A lone tyrosine stands among the arginines of this site on an Lsr2 family protein from Corynebacterium, the target for a 77-residue minibinder. All structures and binding effects here are a computer model's estimates, and none has been measured.

Target sequence: MARRYVPQIFDDLDGTELTESDATEIHFSVDGTAYMLEVSEDNARKFHEALEPFISSATKESGRGRRRSSYRNNVSSEATKARNRAIRKWANENGYHVAPRGQIKKEIIEAYDRAHPVNKDS

Starting binder sequence: SPQKQFEDEDGNLDWEKLEEWADDPEKADAVIDALDDVLKNDPEKAFQMGGDLNDLLDKAEEVADAYAAAKGKKKNS

Folding the sequences together gives this model.
Amino acid sequence: MARRYVPQIFDDLDGTELTESDATEIHFSVDGTAYMLEVSEDNARKFHEALEPFISSATKESGRGRRRSSYRNNVSSEATKARNRAIRKWANENGYHVAPRGQIKKEIIEAYDRAHPVNKDS
Amino acid sequence: SPQKQFEDEDGNLDWEKLEEWADDPEKADAVIDALDDVLKNDPEKAFQMGGDLNDLLDKAEEVADAYAAAKGKKKNS
């Protein structure tokens, strides 16, 4: 008679045996310490329901405060603002349609750069 | 993709739509997602927007955060 090795999965909260289809991983953090639970779908639902009153009363902080990228700093630099203002002014004077705010179209920026090359020969 | 719904046929972002949606509490998260995608994945387009990108992102986050706070207070009343 052949033996098979089948891993057994248990709910971390109540110790019940789980099938692979019923086992759910919860990943969460509390004050910067990360945790993982493997639980039934029913216990996962209870976990989320238990947190709902706290989440609904809380101020969401995740994601928004993390967007301190170098590109965010660079796009608001005085050099970038001055260049984009100069491009818009030039574009309006040269018959291009450019909005007063928002994205400057790449074709306009390229036209500006062709008219204002760095280290021009003449 | 998050910025796709705001793109015109040339792939440029519709700034009027972005501003309109940024002022709507139920739509502001879509603007945040689009501008974050630009910052992460399209730095050329991000520089084409310059400081206007940061200004609109700050506004959209402010609108979305105020809505979330107000929704929580209504639950307590």

At the outset, binder helices 2 and 4 meet the target around Tyr71 and Arg72, while helices 3 and 4 reach the target loop from Arg101 to Ile104. Each candidate makes substitutions in the binder and is compared with the best design so far, initially the starting sequence.

## Candidate 1

Binder Glu19 (helix 1) grazes target Arg101, and Asp58 (helix 4) forms a salt bridge with target Arg72. What does Glu19Gln + Asp58Glu do?

Prediction: It is predicted to improve binding and becomes the best design so far. Gln19 has no lasting contact, Glu58 only brushes Arg72, and binder Asn54 loses some of its hold on that arginine. These contacts do not explain the gain.

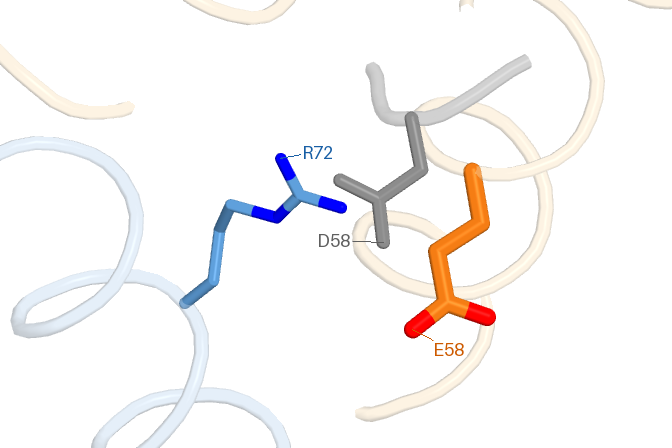
Asp58Glu near target Arg72, with the old side chain gray, the new one orange and target residues blue. Each close-up shows one of several predicted models, with close polar atoms joined by dashes; the text follows the consensus of the predictions, so the two can differ.

## Candidate 2

Binder Met49 (helix 3) rests against target Gln103. Asp52 (helix 4) bridges to target Arg88 and Arg101 and hydrogen-bonds to the Gly102 backbone. How does Met49Tyr + Asp52Ser fare?

Prediction: It is predicted to bind far worse, with no reliable placement on the target. Losing the charge between the arginines is a plausible cause, though the bulky tyrosine may contribute.

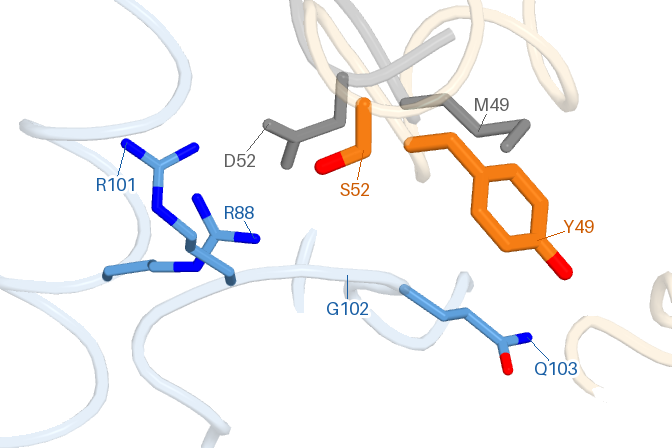
Met49Tyr and Asp52Ser with target Arg88, Arg101, Gly102 and Gln103.

## Candidate 3

Binder Leu39 (helix 2) lies against target Tyr71, Arg72 and Val75, while Glu62 (helix 4) has no regular partner. What follows from Leu39Gly + Glu62Asp?

Prediction: This pair is predicted to bind better, and both substitutions are kept. Gly39 only grazes Tyr71 and Asp62 has no steady contact, but the binder shifts. Its Asp36 now hydrogen-bonds to Tyr71, and its Lys40 and Leu53 meet the ring. Removing the leucine probably makes room for this arrangement.

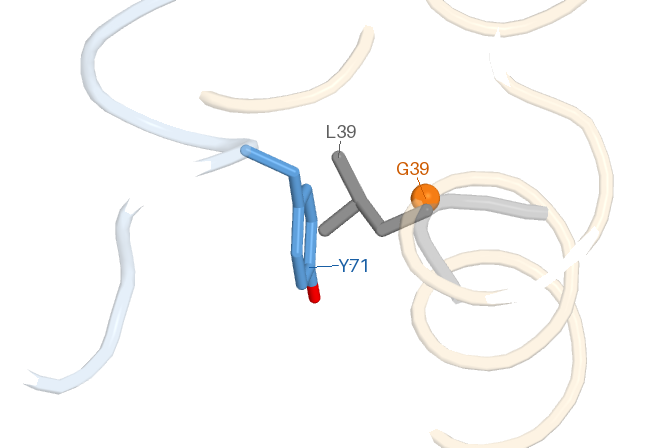
Leu39Gly near target Tyr71, with the old binder overlaid on the new pose.

## Candidate 4

Binder Lys40 (helix 2) leans on target Tyr71, and Glu61 (helix 4) pairs with target Arg72. What is the effect of Lys40Gln + Glu61Ile?

Prediction: Modelled binding is much worse, and the binder's position becomes uncertain. Isoleucine cannot replace the salt bridge, and glutamine may cover the ring less well than lysine. Either could be responsible.

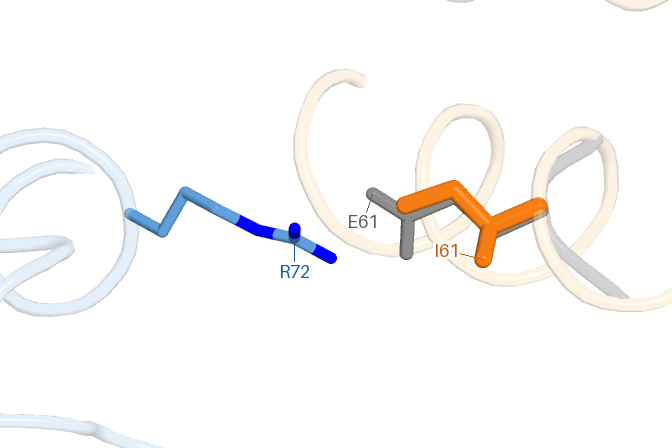
Glu61Ile near target Arg72, overlaid on the earlier design's pose.

## Candidate 5

Binder Asp52 engages target Arg88, Arg101 and Gly102, whereas Lys73, in a binder loop, has no steady contact. Does Asp52Thr + Lys73Phe help or hurt?

Prediction: It is predicted to impair binding severely, leaving no dependable pose. Threonine, like serine earlier, offers a hydroxyl without a charge, suggesting that position 52 needs its carboxylate. Neither was tested alone.

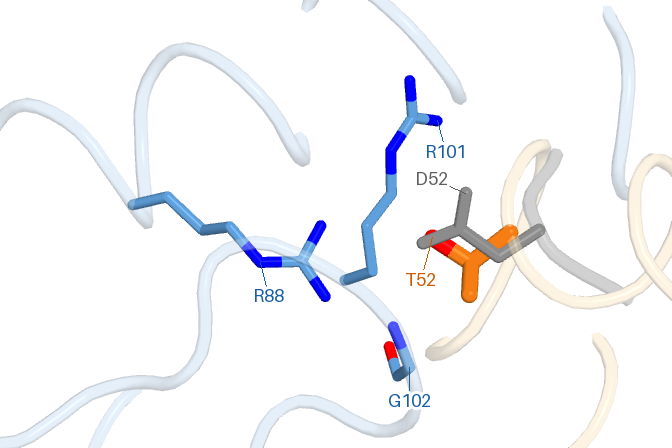
Asp52Thr with target Arg88, Arg101 and Gly102, shown in the earlier design's pose.

## Candidate 6

Binder Gly39 lightly touches target Tyr71, and Glu58 lightly touches target Arg72. What happens with Gly39Glu + Glu58Asp?

Prediction: The candidate is predicted to bind far worse and cannot be placed with confidence. Asp58 formed a salt bridge in the starting design, so suspicion falls more on Glu39, which may crowd the tyrosine.

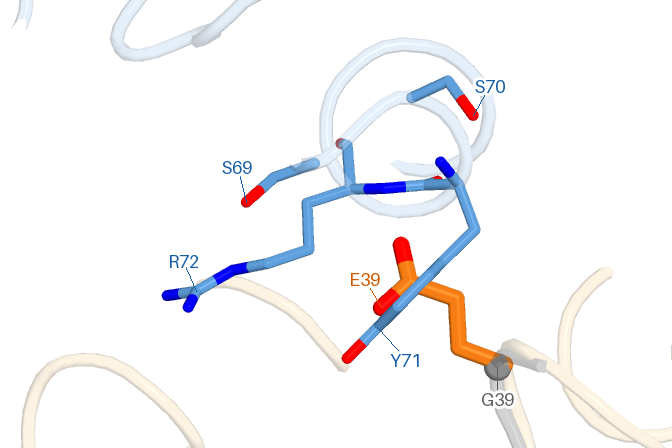
Gly39Glu beside target Ser69 to Arg72, set into the earlier design's pose.

## Candidate 7

Neither binder Glu20 (helix 1) nor Ile32 (helix 2) touches the target consistently. What does Glu20Ala + Ile32Ala change?

Prediction: It is predicted to bind far better and becomes the best design so far. Ala32 nestles against target Arg67, binder Asp29 bridges to Arg67, and binder Asp33 bridges to target Arg66 and Arg67. Binder Leu53 loses target Val75. The smaller residue at 32 probably lets the arginines reach helix 2's acids, although Ala20, still without contacts, may contribute.

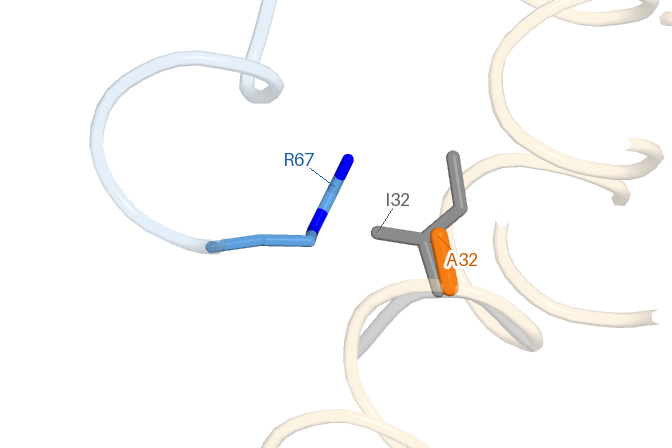
Ile32Ala beside target Arg67, with the old binder overlaid on the new pose.

## Candidate 8

Binder Ala46 (helix 3) grazes target Val75, and Glu61 now forms salt bridges with target Arg64, Arg67 and Arg72. How does Ala46Leu + Glu61Ala compare?

Prediction: A large loss of binding is predicted, with no trustworthy pose. Alanine removes the acid around which these arginines gather, a likely cause, though Leu46 may also be too bulky.

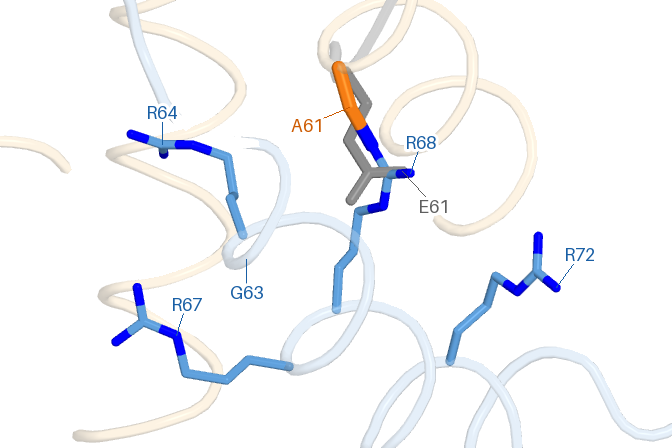
Glu61Ala among target Arg64, Arg67, Arg68 and Arg72.

## Candidate 9

Binder Phe47 (helix 3) contacts target Asn74, Val75 and Thr80, and its backbone hydrogen-bonds to target Asn84. Asn54 (helix 4) hydrogen-bonds to target Arg72. What comes of Phe47Met + Asn54Glu?

Prediction: Predicted binding is essentially unchanged, and the pair is not adopted. Met47 keeps those contacts except Asn74, while Glu54 bridges to Arg72 and touches target Ser76. Both positions may accept side chains that do a similar job, or a gain may offset a loss.

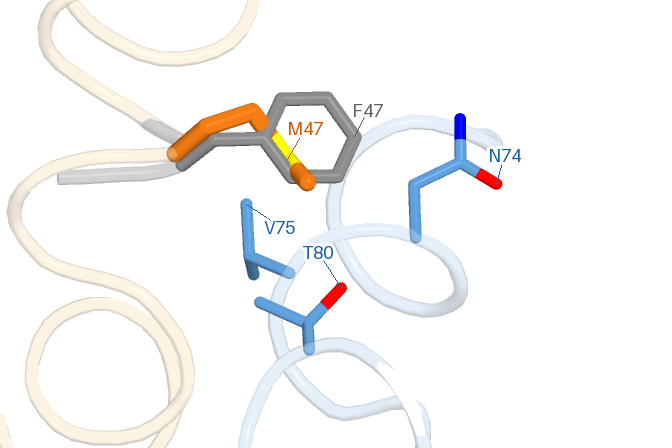
Phe47Met with target Asn74, Val75 and Thr80.

## Candidate 10

Binder Gly39 sits at the edge of target Tyr71, and Glu61 pairs with target Arg64, Arg67 and Arg72. What about Gly39Glu + Glu61Gln?

Prediction: It is predicted to bind much worse, without a credible pose. Glutamine keeps glutamate's size but lacks its charge. Since Gly39Glu also appeared in an earlier setback, the loss cannot be assigned to position 61 alone.

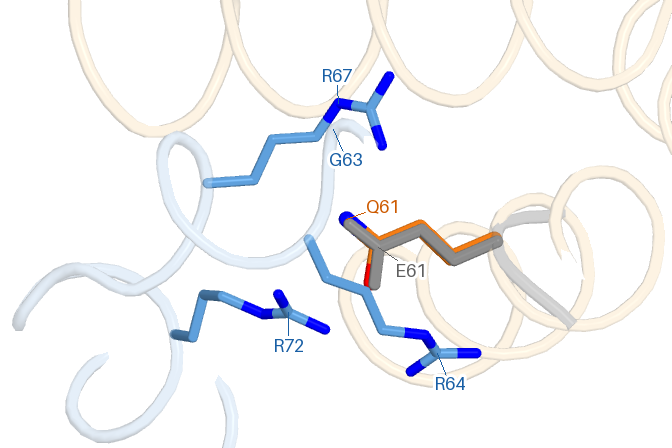
Glu61Gln with target Arg64, Arg67 and Arg72, overlaid on the earlier design's pose.

## Candidate 11

Binder Asp29 (helix 2) touches target Lys60 and bridges to target Arg67. Asp55 (helix 4) bridges to target Arg101. What does Asp29Glu + Asp55Tyr do?

Prediction: The pair is predicted to impair binding greatly. Glu29 bridges to target Arg66 and Arg67, while Tyr55 merely rests against Arg101. Binder Asn54 moves its hydrogen bond to the backbone of target Arg72. Because position 29 keeps its charge, the lost acid at 55 seems the likelier cause.

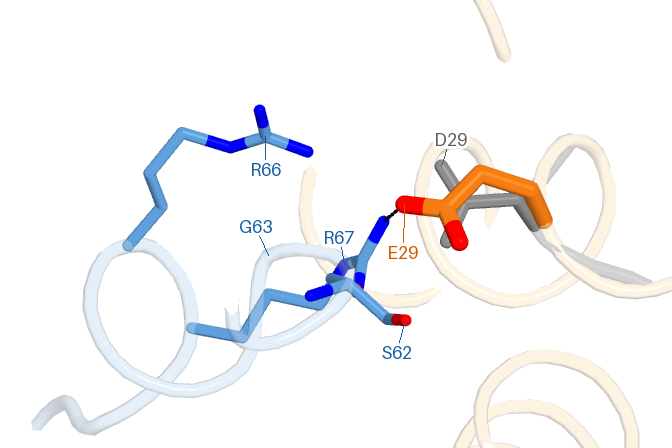
Asp29Glu with target Arg66 and Arg67, the old binder overlaid on the new pose.

## Candidate 12

Binder Leu53 (helix 4) lies against target Tyr71, and Lys73 now brushes target Thr59. How does Leu53His + Lys73Arg fare?

Prediction: It is predicted to bind far worse. His53 still meets Tyr71, Arg73 has no lasting contact, and binder Met49 gains target Gly102. The contacts explain little, though polar histidine may suit this spot less well than leucine.

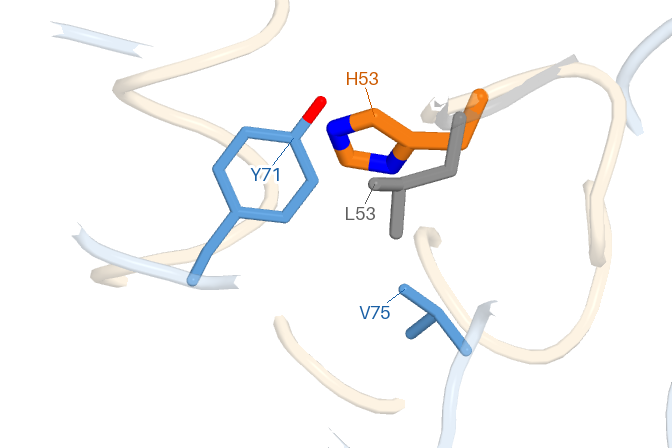
Leu53His near target Tyr71 and Val75.

## Candidate 13

Binder Asp36 (helix 2) touches target Arg67 and hydrogen-bonds to target Tyr71, while Lys73 grazes target Thr59. What is the result of Asp36Ser + Lys73Arg?

Prediction: Expected binding drops sharply. Ser36 still touches Arg67 but loses the hydrogen bond, and Arg73 finds no partner. Binder Phe47 gives up target Asn74, Val75 and Asn84 for Arg83. The Tyr71 bond may help position the whole binder, although Lys73Arg is shared with the previous setback.

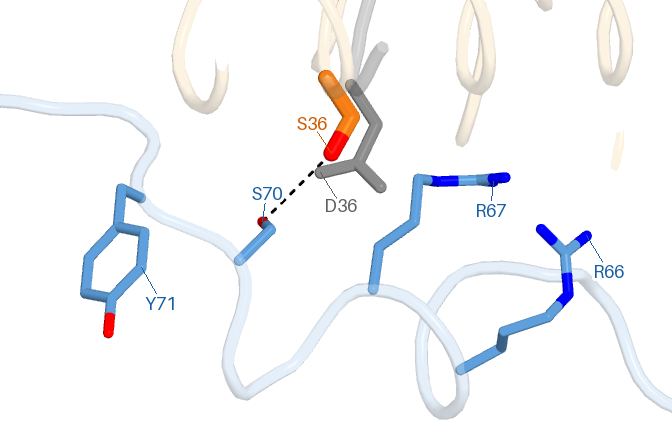
Asp36Ser with target Arg66, Arg67, Ser70 and Tyr71.

## Candidate 14

Binder Leu35 (helix 2) makes only glancing contact with target Tyr71, as Lys73 does with target Thr59. What follows from Leu35Ala + Lys73Tyr?

Prediction: This candidate is predicted to bind much worse. Ala35 still grazes Tyr71, and Tyr73 has no steady contact. The binder shifts, separating its Asp29 and Ala32 from target Arg67 and its Asp33 from target Arg66. Leu35 may support the helix packing that aligns these residues.

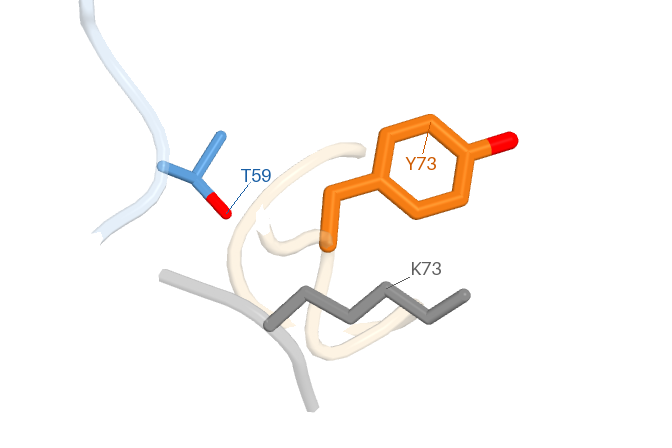
Lys73Tyr near target Thr59, with the old binder overlaid on the new pose.

## Candidate 15

Binder Leu13, in a loop, hydrogen-bonds through its backbone to target Gln103, and Ala32 sits against target Arg67. Does Leu13Gln + Ala32Glu help or hurt?

Prediction: It is predicted to impair binding heavily, and no clear pose emerges. Despite its complementary charge, glutamate at 32 may obstruct Arg67, as isoleucine perhaps did. Replacing Leu13 could also unsettle the binder's loop.

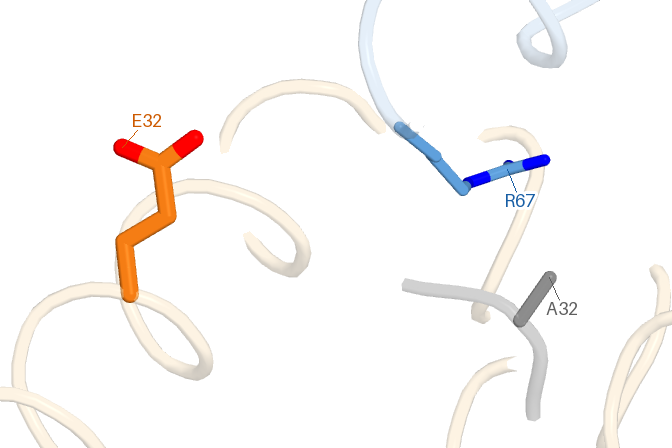
Ala32Glu beside target Arg67, shown in the earlier design's pose.

## Candidate 16

Binder Leu35 skims target Tyr71, and Glu58 skims target Arg64 and Arg72. What happens with Leu35Asn + Glu58Ala?

Prediction: Computed binding is far worse, and the binder's placement is unresolved. Such light contacts hardly explain this. Asn35 may weaken the binder's own packing, while Ala58 removes negative charge near the arginines.

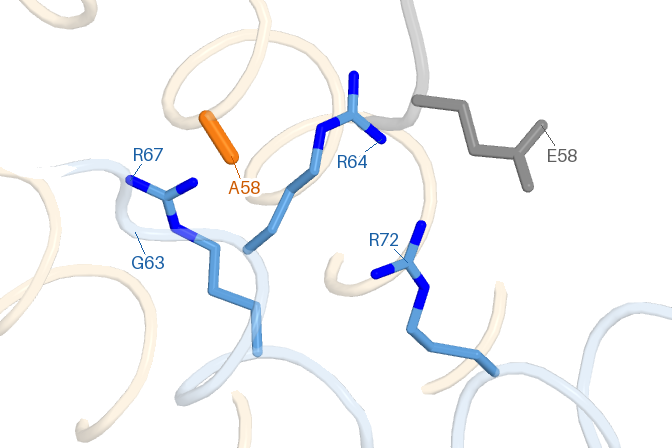
Glu58Ala with target Arg64, Arg67 and Arg72, set into the earlier design's pose.

## Candidate 17

Binder Gly39 grazes target Tyr71, and Asn54 lies against target Arg72 and hydrogen-bonds to it. How does Gly39Leu + Asn54Glu compare?

Prediction: It is predicted to bind far worse. Leu39 regains target Tyr71, Arg72 and Val75, and Glu54 bridges to Arg72. However, binder Asp36 loses its bond to Tyr71, and binder Asp29 and Ala32 lose target Arg67. Asn54Glu was tolerated in candidate 9, so the leucine probably props helix 2 away from the target.

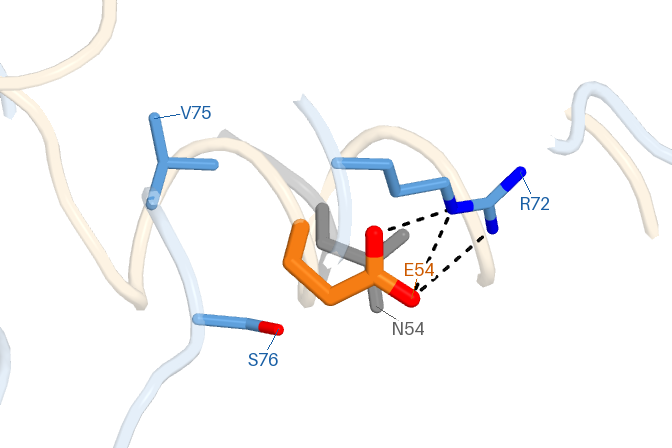
Asn54Glu with target Arg72, Val75 and Ser76.

## Candidate 18

Binder Asp29 contacts target Lys60 and Arg67, and Asp36 contacts target Arg67 and Tyr71. What does Asp29Leu + Asp36Ser do?

Prediction: The pair is predicted to weaken binding greatly, leaving the pose in doubt. Helix 2 loses acids that served both Arg67 and Tyr71, a likely explanation, though their separate contributions are unknown.

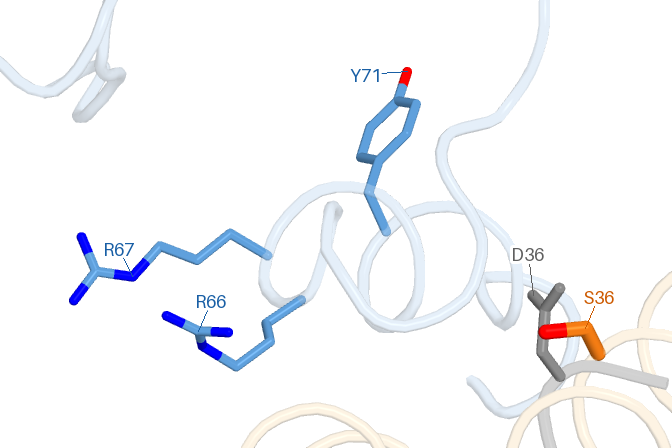
Asp36Ser near target Arg66, Arg67 and Tyr71.

## The best design overall

Candidate 7 is the best design, predicted to bind far better than the start and modelled with a confident interface. It carries Glu19Gln + Glu20Ala + Ile32Ala + Leu39Gly + Asp58Glu + Glu62Asp.

Final binder sequence: SPQKQFEDEDGNLDWEKLQAWADDPEKADAVADALDDVGKNDPEKAFQMGGDLNDLLEKAEDVADAYAAAKGKKKNS

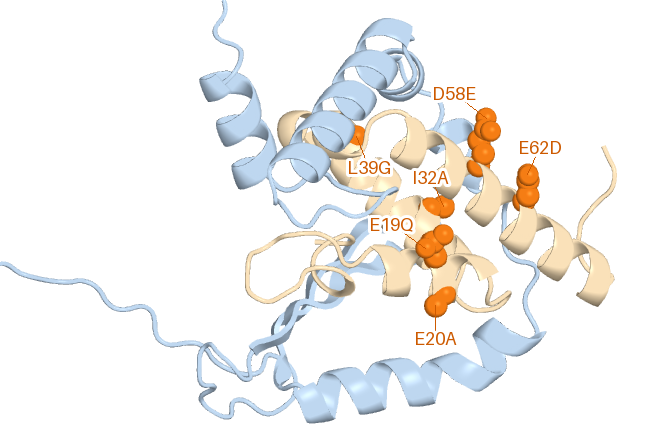
The final complex, with the target pale blue, the binder pale orange and side chains that differ from the start as orange spheres.

## What this target wants

The predictions favor acids facing the target's arginines. Binder Asp29 and Asp33 serve the Arg66–Arg67 pair, Glu61 sits among Arg64, Arg67 and Arg72, and Asp62 and Asp65 also reach Arg64. Binder Asp52 and Asp55 hold target Arg101.

They also favor small residues on helix 2, with Ala32 leaving room for target Arg67 and Gly39 for target Tyr71. Around that tyrosine, the binder supplies a hydrogen bond from Asp36 and packing from Lys40, Leu53 and Leu57.

Elsewhere, binder Phe47 covers target Val75 and Thr80, Gln48 hydrogen-bonds to target Gln103 and Ile104, and Glu44 pairs with target Lys106. Methionine at binder position 47 and glutamate at 54 appear tolerated together.

The predictions argue against neutralizing the interface acids, enlarging binder positions 32 and 39, or replacing Leu35 and Leu53 with smaller or polar residues. Changes at binder Lys73 also accompany predicted losses, for no clear reason. Because every substitution came with a partner, each single-position lesson remains an inference.